User: I have a nanobody designed against a nucleotide-binding universal stress UspA family protein from Helcobacillus massiliensis. How does it sit?

Target: MAVVAAYAPGEQGDAALRAAVREAHQRQSDLVIISHAYHHPDHGLTHAERAEATRALHRIAAGFSPEIRRYLESLELVIDESSDINVGDRLNEIAERRGAELLIVGLRRKSLTGKLNLGQAVRKLILGAPCPVLVVKPDEVSAA

Starting nanobody: EVQLVESGGGLVQAGGSLRLSCVASGITFDFKFAAWYRQPPGNERDWVATINNSNTYYADSVKGRFTVSRDNAKNTLYLQMNSLEPEDTATYYCWDVLLAIWGQGTLVTVSS

Predicted structure:
């Protein structure tokens, strides 16, 4: 059984990642972090974007206890470089193969309005998920 | 107190190779989820490579030239750097998720 999180760069990704670490540790489940590489028409796939989940984990690891960090040693990081499948469907496929008990995804704010945005990929993920989905809002405390 | 100790840096001509090593001082330690970073002079640390279980991942600027690996029998994390370029000049650091500490680093200088 696994907690599976979809990581995207930004505050929504960090929030999803923190939630995933805590949920997996509390459940004593496997932890799978999926980072989907974005295909840019002009630049192709970049490893900076492919490894953003790793950088986020390294950035936030010091904030976890040694017990949680030891747990993180066994997490599975998946860099999905497929460009021919809808991201939501791809995430659900991976979640099913891993026997996910929980799928975690963050919501992104639209930069112009600040409103939360589900996006087509998240909508497809929620509708097709093989397990409960935890949708994590971006951190609101940045105004402090 | 446990420390990460990087070694193998030095001065090398462009096109040359170096192999960096990282160990955790004073303990037997397997690098299960570890990474290499580098800090060019006057810049922030930048990600280079990650090893997680049997998977490896690389920054675009080093893919095909650098290889991260580990040898559990020697409890050592490695970075093999081939086809070095002047832009690879930096202090190189290893990092491990469990230890969550930085070492002193090892300086790599690539000359034209």
């Amino acid at each position: 059984m696994a907690v599976v999180a979809a990581y995207a760069p930004g505050e929504q990704g960090d929030a999803a990642l923190r939630a995933a670490v805590r949920e997996a540790h509390q459940r004593q489940s496997d932890l799978v972090i999926i980072s989907h590489a974005y295909h840019h028409p002009d630049h192709g796939l970049t490893h900076a974007e492919r490894a953003e989940a790793t950088r986020a984990l390294h950035r936030i690891a010091a904030g976890f206890s040694p017990e949680i960090r030891r747990y993180l040693e066994s997490l599975e990081l998946v860099i999905d470089e497929s460009s021919d499948i809808n991201v939501g469907d791809r995430l659900n496929e991976i979640a099913e193969r891993r026997g996910a008990e929980l799928l975690i995804v963050g919501l992104r704010r639209k930069s112009l309005t600040g409103k939360l945005n589900l996006g087509q990929a998240v909508r497809k993920l929620i509708l097709g998920a093989p397990c409960p989905v935890l949708v994590v809002k971006p951190d609101e405390v940045s105004a402090a | 107190e446990v420390q990460l100790v990087e070694s193998g840096g030095g001065l090398v001509q462009a096109g040359g190779s170096l192999r960096l090593s990282c160990v955790a001082s004073g303990i037997t330690f397997d690098f299960k989820f570890a990474a290499w970073y580098r800090q060019p002079p006057g810049n922030e640390r930048d990600w280079v490579a990650t090893i997680n279980n049997s998977n490896t991942y690389y920054a675009d600027s080093v893919k095909g030239r650098f290889t991260v690996s580990r040898d559990n029998a020697k409890n050592t994390l490695y970075l093999q750097m081939n086809s070095l370029e002047p832009e690879d000049t930096a202090t190189y650091y290893c990092w491990d998720v469990l230890l969550a500490i930085w070492g002193q680093g090892t300086l790599v200088t690539v000359s034209s």

Reply: Every structure and binding outcome here is computed, not measured. Numbering runs sequentially along each chain, without an antibody scheme.

The nanobody's CDR3 lies against a target helix, with Val97 and Leu98 covering the stretch from target Arg69 to Glu73. In CDR1, Lys32 meets that same glutamate and Phe33 rests on target Leu57 and Leu75. CDR2 hydrogen-bonds to the target backbone at Leu75 and Leu77, while the binder's Tyr37 and Trp95 contact target His58.

User: What does V97L do?

Reply: Predicted affinity is about the same, so the starting design remains the current lead. The longer CDR3 side chain keeps target Leu72 but leaves Glu73. Binder Phe33 picks up target Thr54, while CDR2 gives up some backbone hydrogen bonds.

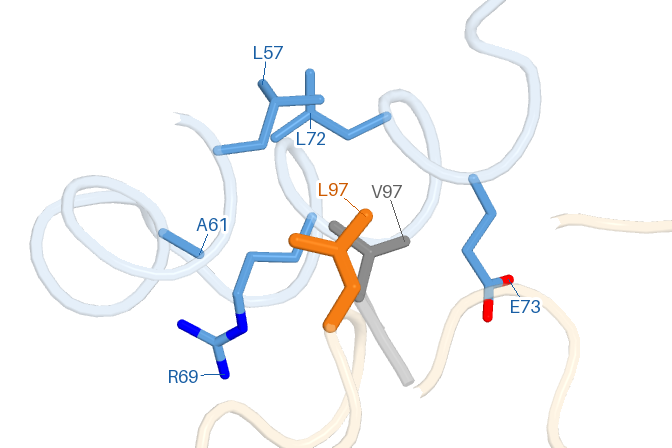
V97L is shown near target Leu72 and Glu73, with the old side chain gray, the new one orange and target residues blue. Only one of the repeated predictions is pictured each time, with dashes for its possible hydrogen bonds; a bond that most other predictions lack is treated as absent in the text.

User: And Y57V, V97N and L98E together?

Reply: This mutant ranks far worse and is dropped. No reliable binding arrangement emerges. The changes remove the CDR2 tyrosine that lay on target Leu77 and Ile79, and make two hydrophobic CDR3 contacts polar. Any of them could be responsible.

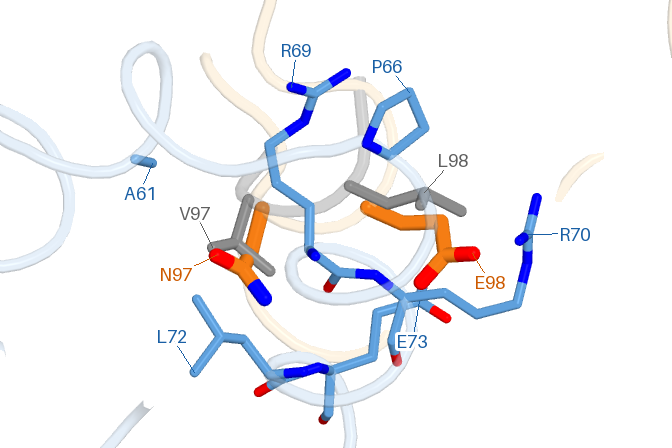
V97N and L98E are laid onto the earlier pose near target Arg69, Arg70, Leu72 and Glu73.

User: What about K32R in CDR1?

Reply: It is predicted to be harmless but no help, and is not kept. Arginine preserves the positive charge and the contact with target Glu73, adding a backbone hydrogen bond there. Elsewhere, binder Asp60 loses its salt bridge to target Arg50.

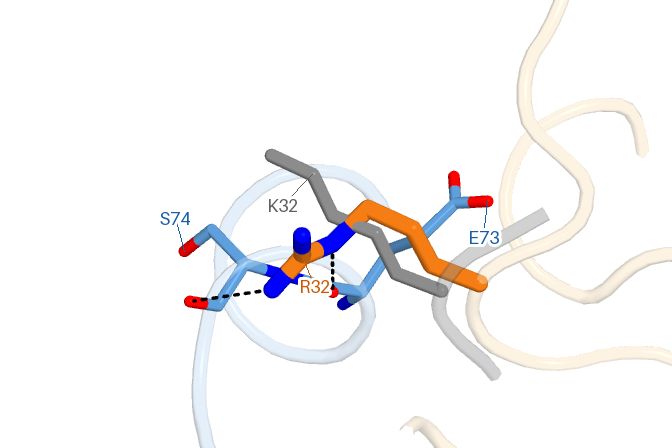
K32R is shown beside target Glu73 and Ser74.

User: How does N55D fare?

Reply: Computed binding goes down, so the current lead stays. This CDR2 asparagine only grazes target Leu77, and aspartate finds no lasting partner. The binder's Asn52 and Tyr57 lose hydrogen bonds to the target backbone, which suggests the new charge unsettles the loop.

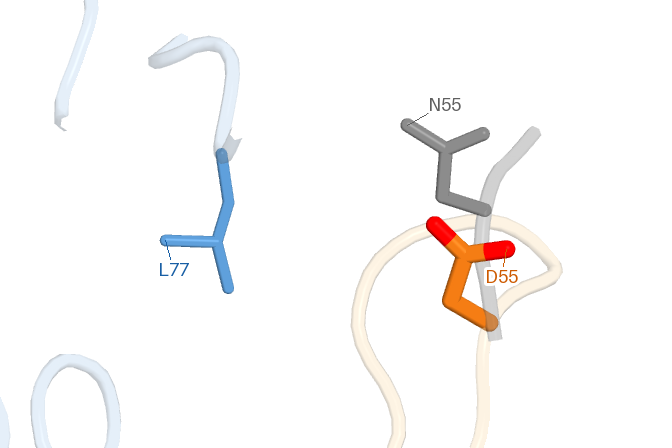
N55D is shown near target Leu77.

User: What happens with N52H, N53K and V97F?

Reply: Predicted affinity is higher, and this mutant becomes the current lead. In CDR2, His52 hydrogen-bonds to the backbone of target Leu72 and Leu75, and its ring adds packing from Glu73 to Leu77. Lys53 trades the asparagine's bond to Leu75 for one to the Ser74 backbone, plus a salt bridge with target Glu76. In CDR3, Phe97 reaches beyond the valine to target Leu57, His58, Ala61 and Arg69, while keeping Leu72. A large ring plausibly suits that partly hydrophobic patch, though the changes share the credit.

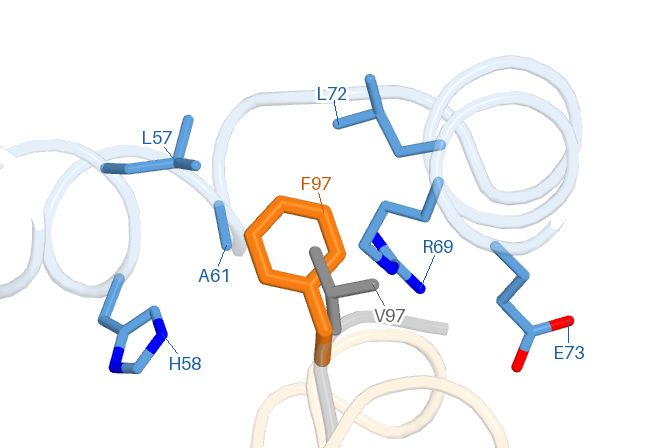
V97F is shown among target Leu57, His58, Ala61, Arg69 and Leu72.

User: Suppose that design takes F33I, W95K and L98D.

Reply: It is expected to be a much weaker binder, and is set aside. The prediction cannot place it with confidence. Binder Phe33 covered target Leu72, Glu73 and Leu77, Trp95 lay on His58, and Leu98 on Arg69, Arg70 and Glu73. Removing both rings and introducing charges probably costs too much packing.

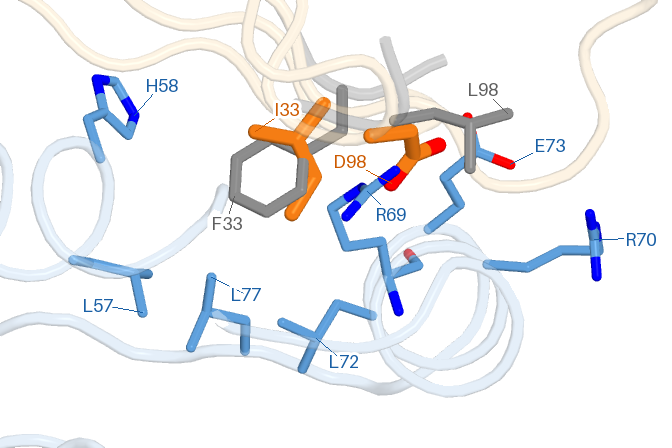
F33I and L98D are overlaid on the earlier pose near target Arg69, Leu72, Glu73 and Leu77.

User: How about H52T, F97T and A100S?

Reply: Computed binding falls sharply, and none is retained. Thr52 lacks the histidine's backbone hydrogen bonds and just brushes target Leu77. Thr97 holds only target Leu72. In CDR3, Ser100 skims target Ala62 and Arg69, where alanine was seated. These small polar side chains seem to leave the interface underfilled.

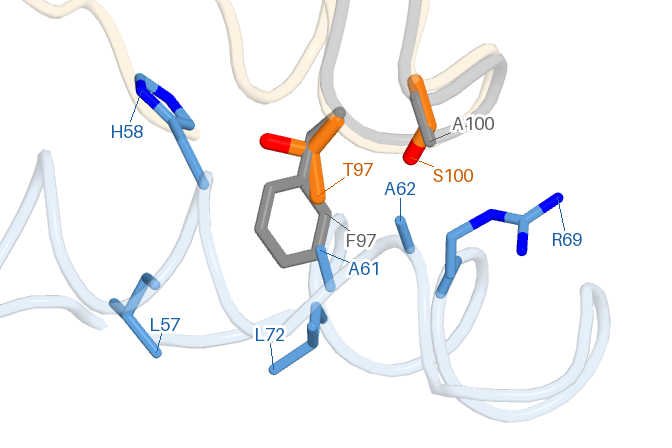
F97T and A100S are shown near target Ala61, Ala62, Arg69 and Leu72.

User: And F29I, K53N and F97L?

Reply: The mutant ranks worse, leaving the current lead in place. CDR1 position 29 has no consistent target contact either way. Asn53 bonds to the target's Leu75 backbone but gives up the Glu76 salt bridge. Leu97 keeps target Ala61 and Leu72 and gains a backbone bond with Arg69, yet misses Leu57 and His58. Either loss could matter.

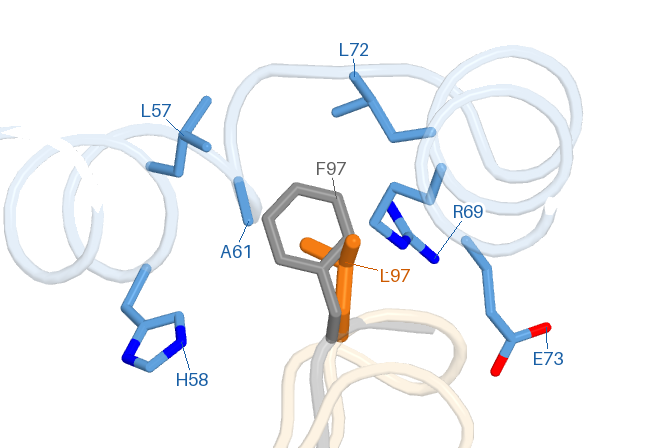
F97L is shown among target Leu57, His58, Ala61, Arg69 and Leu72.

User: What do K53Y, W95L and L98E do?

Reply: Together they are predicted to be very harmful, and are discarded. No convincing complex forms. The binder loses its charged partner for target Glu76 and its tryptophan against His58. Glu98 might seem suited to target Arg69 and Arg70, but Glu73 is also close and could repel it.

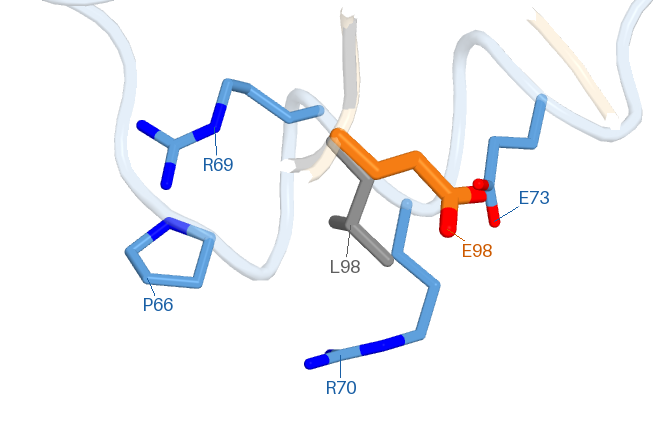
L98E is placed on the earlier pose near target Arg69, Arg70 and Glu73.

User: What about K32I, H52D and K53N?

Reply: Predicted affinity is far lower, so the current lead holds. The binding position is too uncertain to read contacts from. Lysines facing target Glu73 and Glu76 disappear, and an acid replaces the histidine lying between them. A charge mismatch is a reasonable guess.

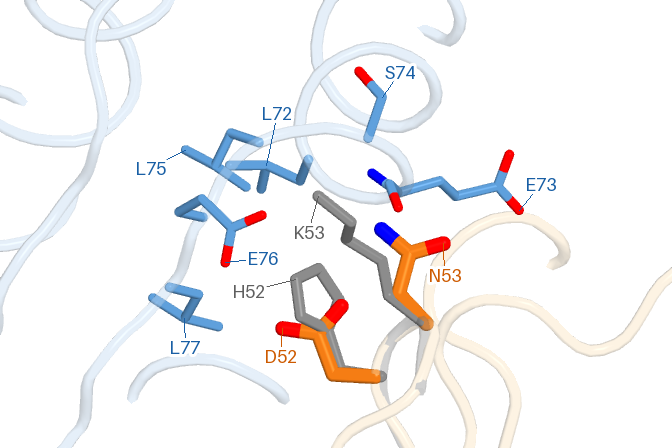
H52D and K53N are superimposed on the earlier pose along target Leu72 to Leu77.

User: What does K32A do alone?

Reply: Computed binding drops steeply, and Lys32 stays. Alanine hardly reaches target Glu73, and neighbouring Phe33 loses its hold on target Leu72 and Glu73. Since arginine was tolerated earlier, this position appears to need length, positive charge or both. That charge may also offset the binder's Asp96, which sits near Glu73.

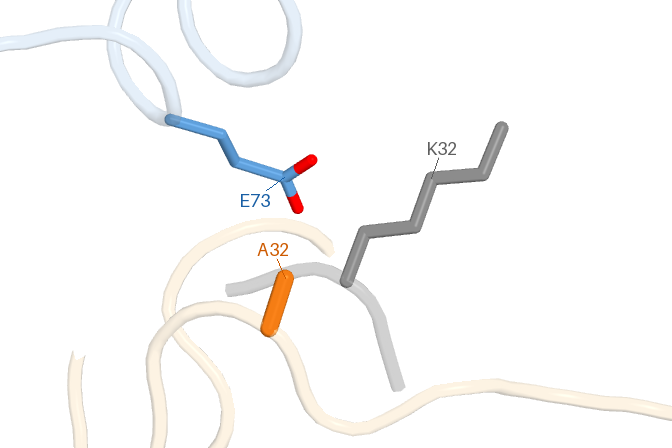
K32A is shown opposite target Glu73.

User: And K53G, F97V and L98A?

Reply: This is expected to be a weaker binder and is not carried forward. Gly53 lets go of target Ser74 and Glu76, and Val97 touches only His58 and Leu72. Ala98 keeps the backbone bond to target Arg69 but no longer packs against it or Arg70. The nanobody shifts, perhaps because the smaller side chains anchor it less well.

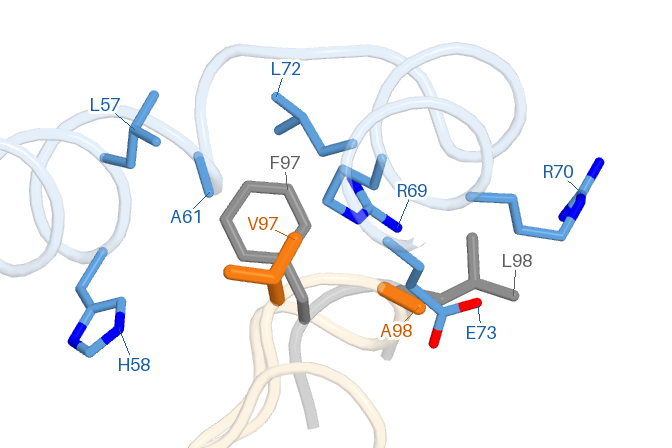
F97V and L98A are shown near target His58, Arg69, Arg70, Leu72 and Glu73.

User: How do F33N, W95Q and A100M come out?

Reply: They rank far worse and are left behind. The prediction settles on no dependable placement. Polar amides replace the rings facing target Leu72, Leu77 and His58, and methionine may crowd the space by Ala62. Their effects cannot be separated.

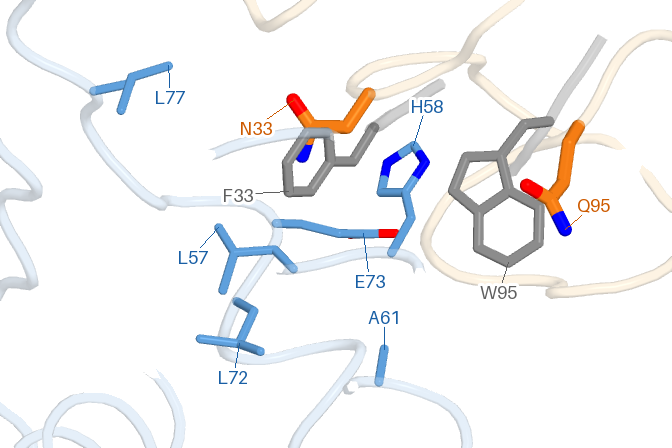
F33N and W95Q are shown near target His58, Leu72, Glu73 and Leu77.

User: What about A100V?

Reply: It is predicted to be helpful and joins the current lead. Valine touches target Ala62 and Arg69, as alanine did, while binder Trp95 gains target Ala61 and Phe33 loses Glu73. The contacts say little about why, though a little more hydrophobic bulk may fit more snugly.

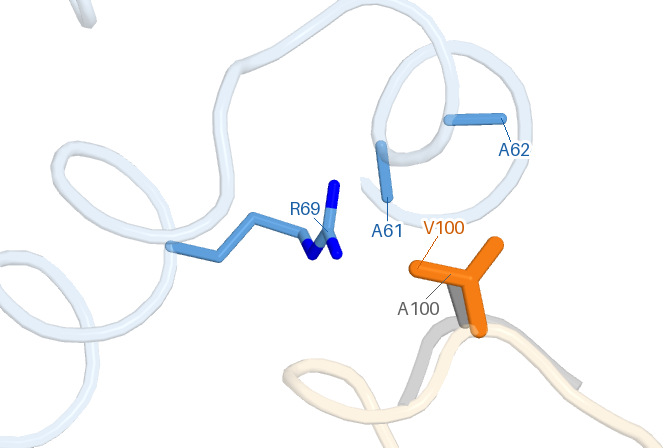
A100V is shown against target Ala61, Ala62 and Arg69.

User: And F33Y, K53R and T56P?

Reply: Computed binding goes up, and all are kept. Tyr33 stays on target Leu77, leaves Leu72 and reaches Glu73 and His58, hydrogen-bonding to the histidine, presumably through its new hydroxyl. Arg53 moves from target Ser74 to Leu75, packing there and bonding to its backbone. The Glu76 salt bridge goes, so it seems dispensable. Pro56 in CDR2, like the threonine, makes no stable target contact. No single change can be credited.

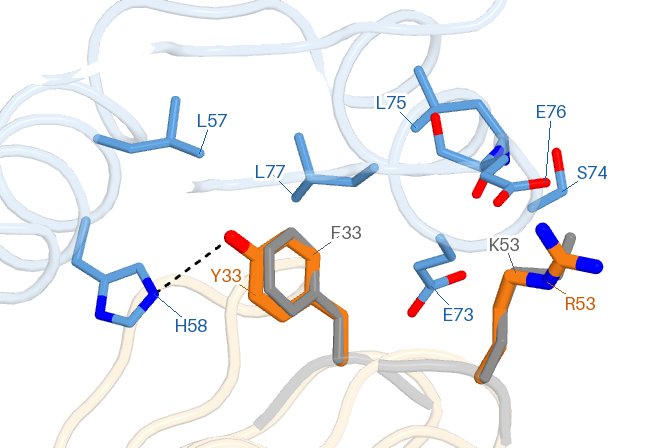
F33Y and K53R are shown near target His58, Glu73, Leu75 and Leu77.

User: Which design is best overall?

Reply: That one, which ranks far better than the start and has a confidently predicted interface. It carries F33Y, N52H, N53R, T56P, V97F and A100V.

Final nanobody: EVQLVESGGGLVQAGGSLRLSCVASGITFDFKYAAWYRQPPGNERDWVATIHRSNPYYADSVKGRFTVSRDNAKNTLYLQMNSLEPEDTATYYCWDFLLVIWGQGTLVTVSS

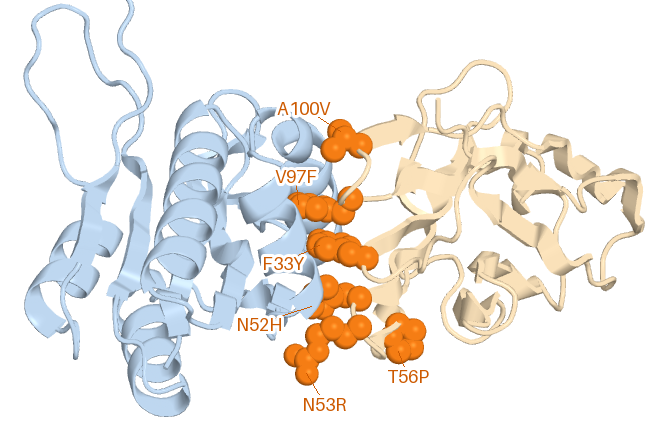
The whole final complex is shown with the target pale blue, the binder pale orange and the changed side chains as orange spheres.

User: So what does this target want from a binder?

Reply: The predictions favor aromatic and hydrophobic cover over its helices. That means binder Phe97 against target Ala61, Arg69 and Leu72, Trp95 and Tyr33 at His58, Leu98 along Arg69 to Glu73, and a compact Val100 by Ala62. The framework supports these with Tyr37 at target His58, and Trp47 and Asp46 at Arg55.

Toward the target's loop, they favor His52 bonding to exposed backbone, a long basic residue at binder position 53, and lysine or arginine at 32 facing target Glu73.

They disfavor alanine at 32 and aspartate at 55, each tested alone. On the less direct evidence of combined changes, also avoid acids at 52 or 98, losing the rings at 33 and 95, and small or polar residues at 97.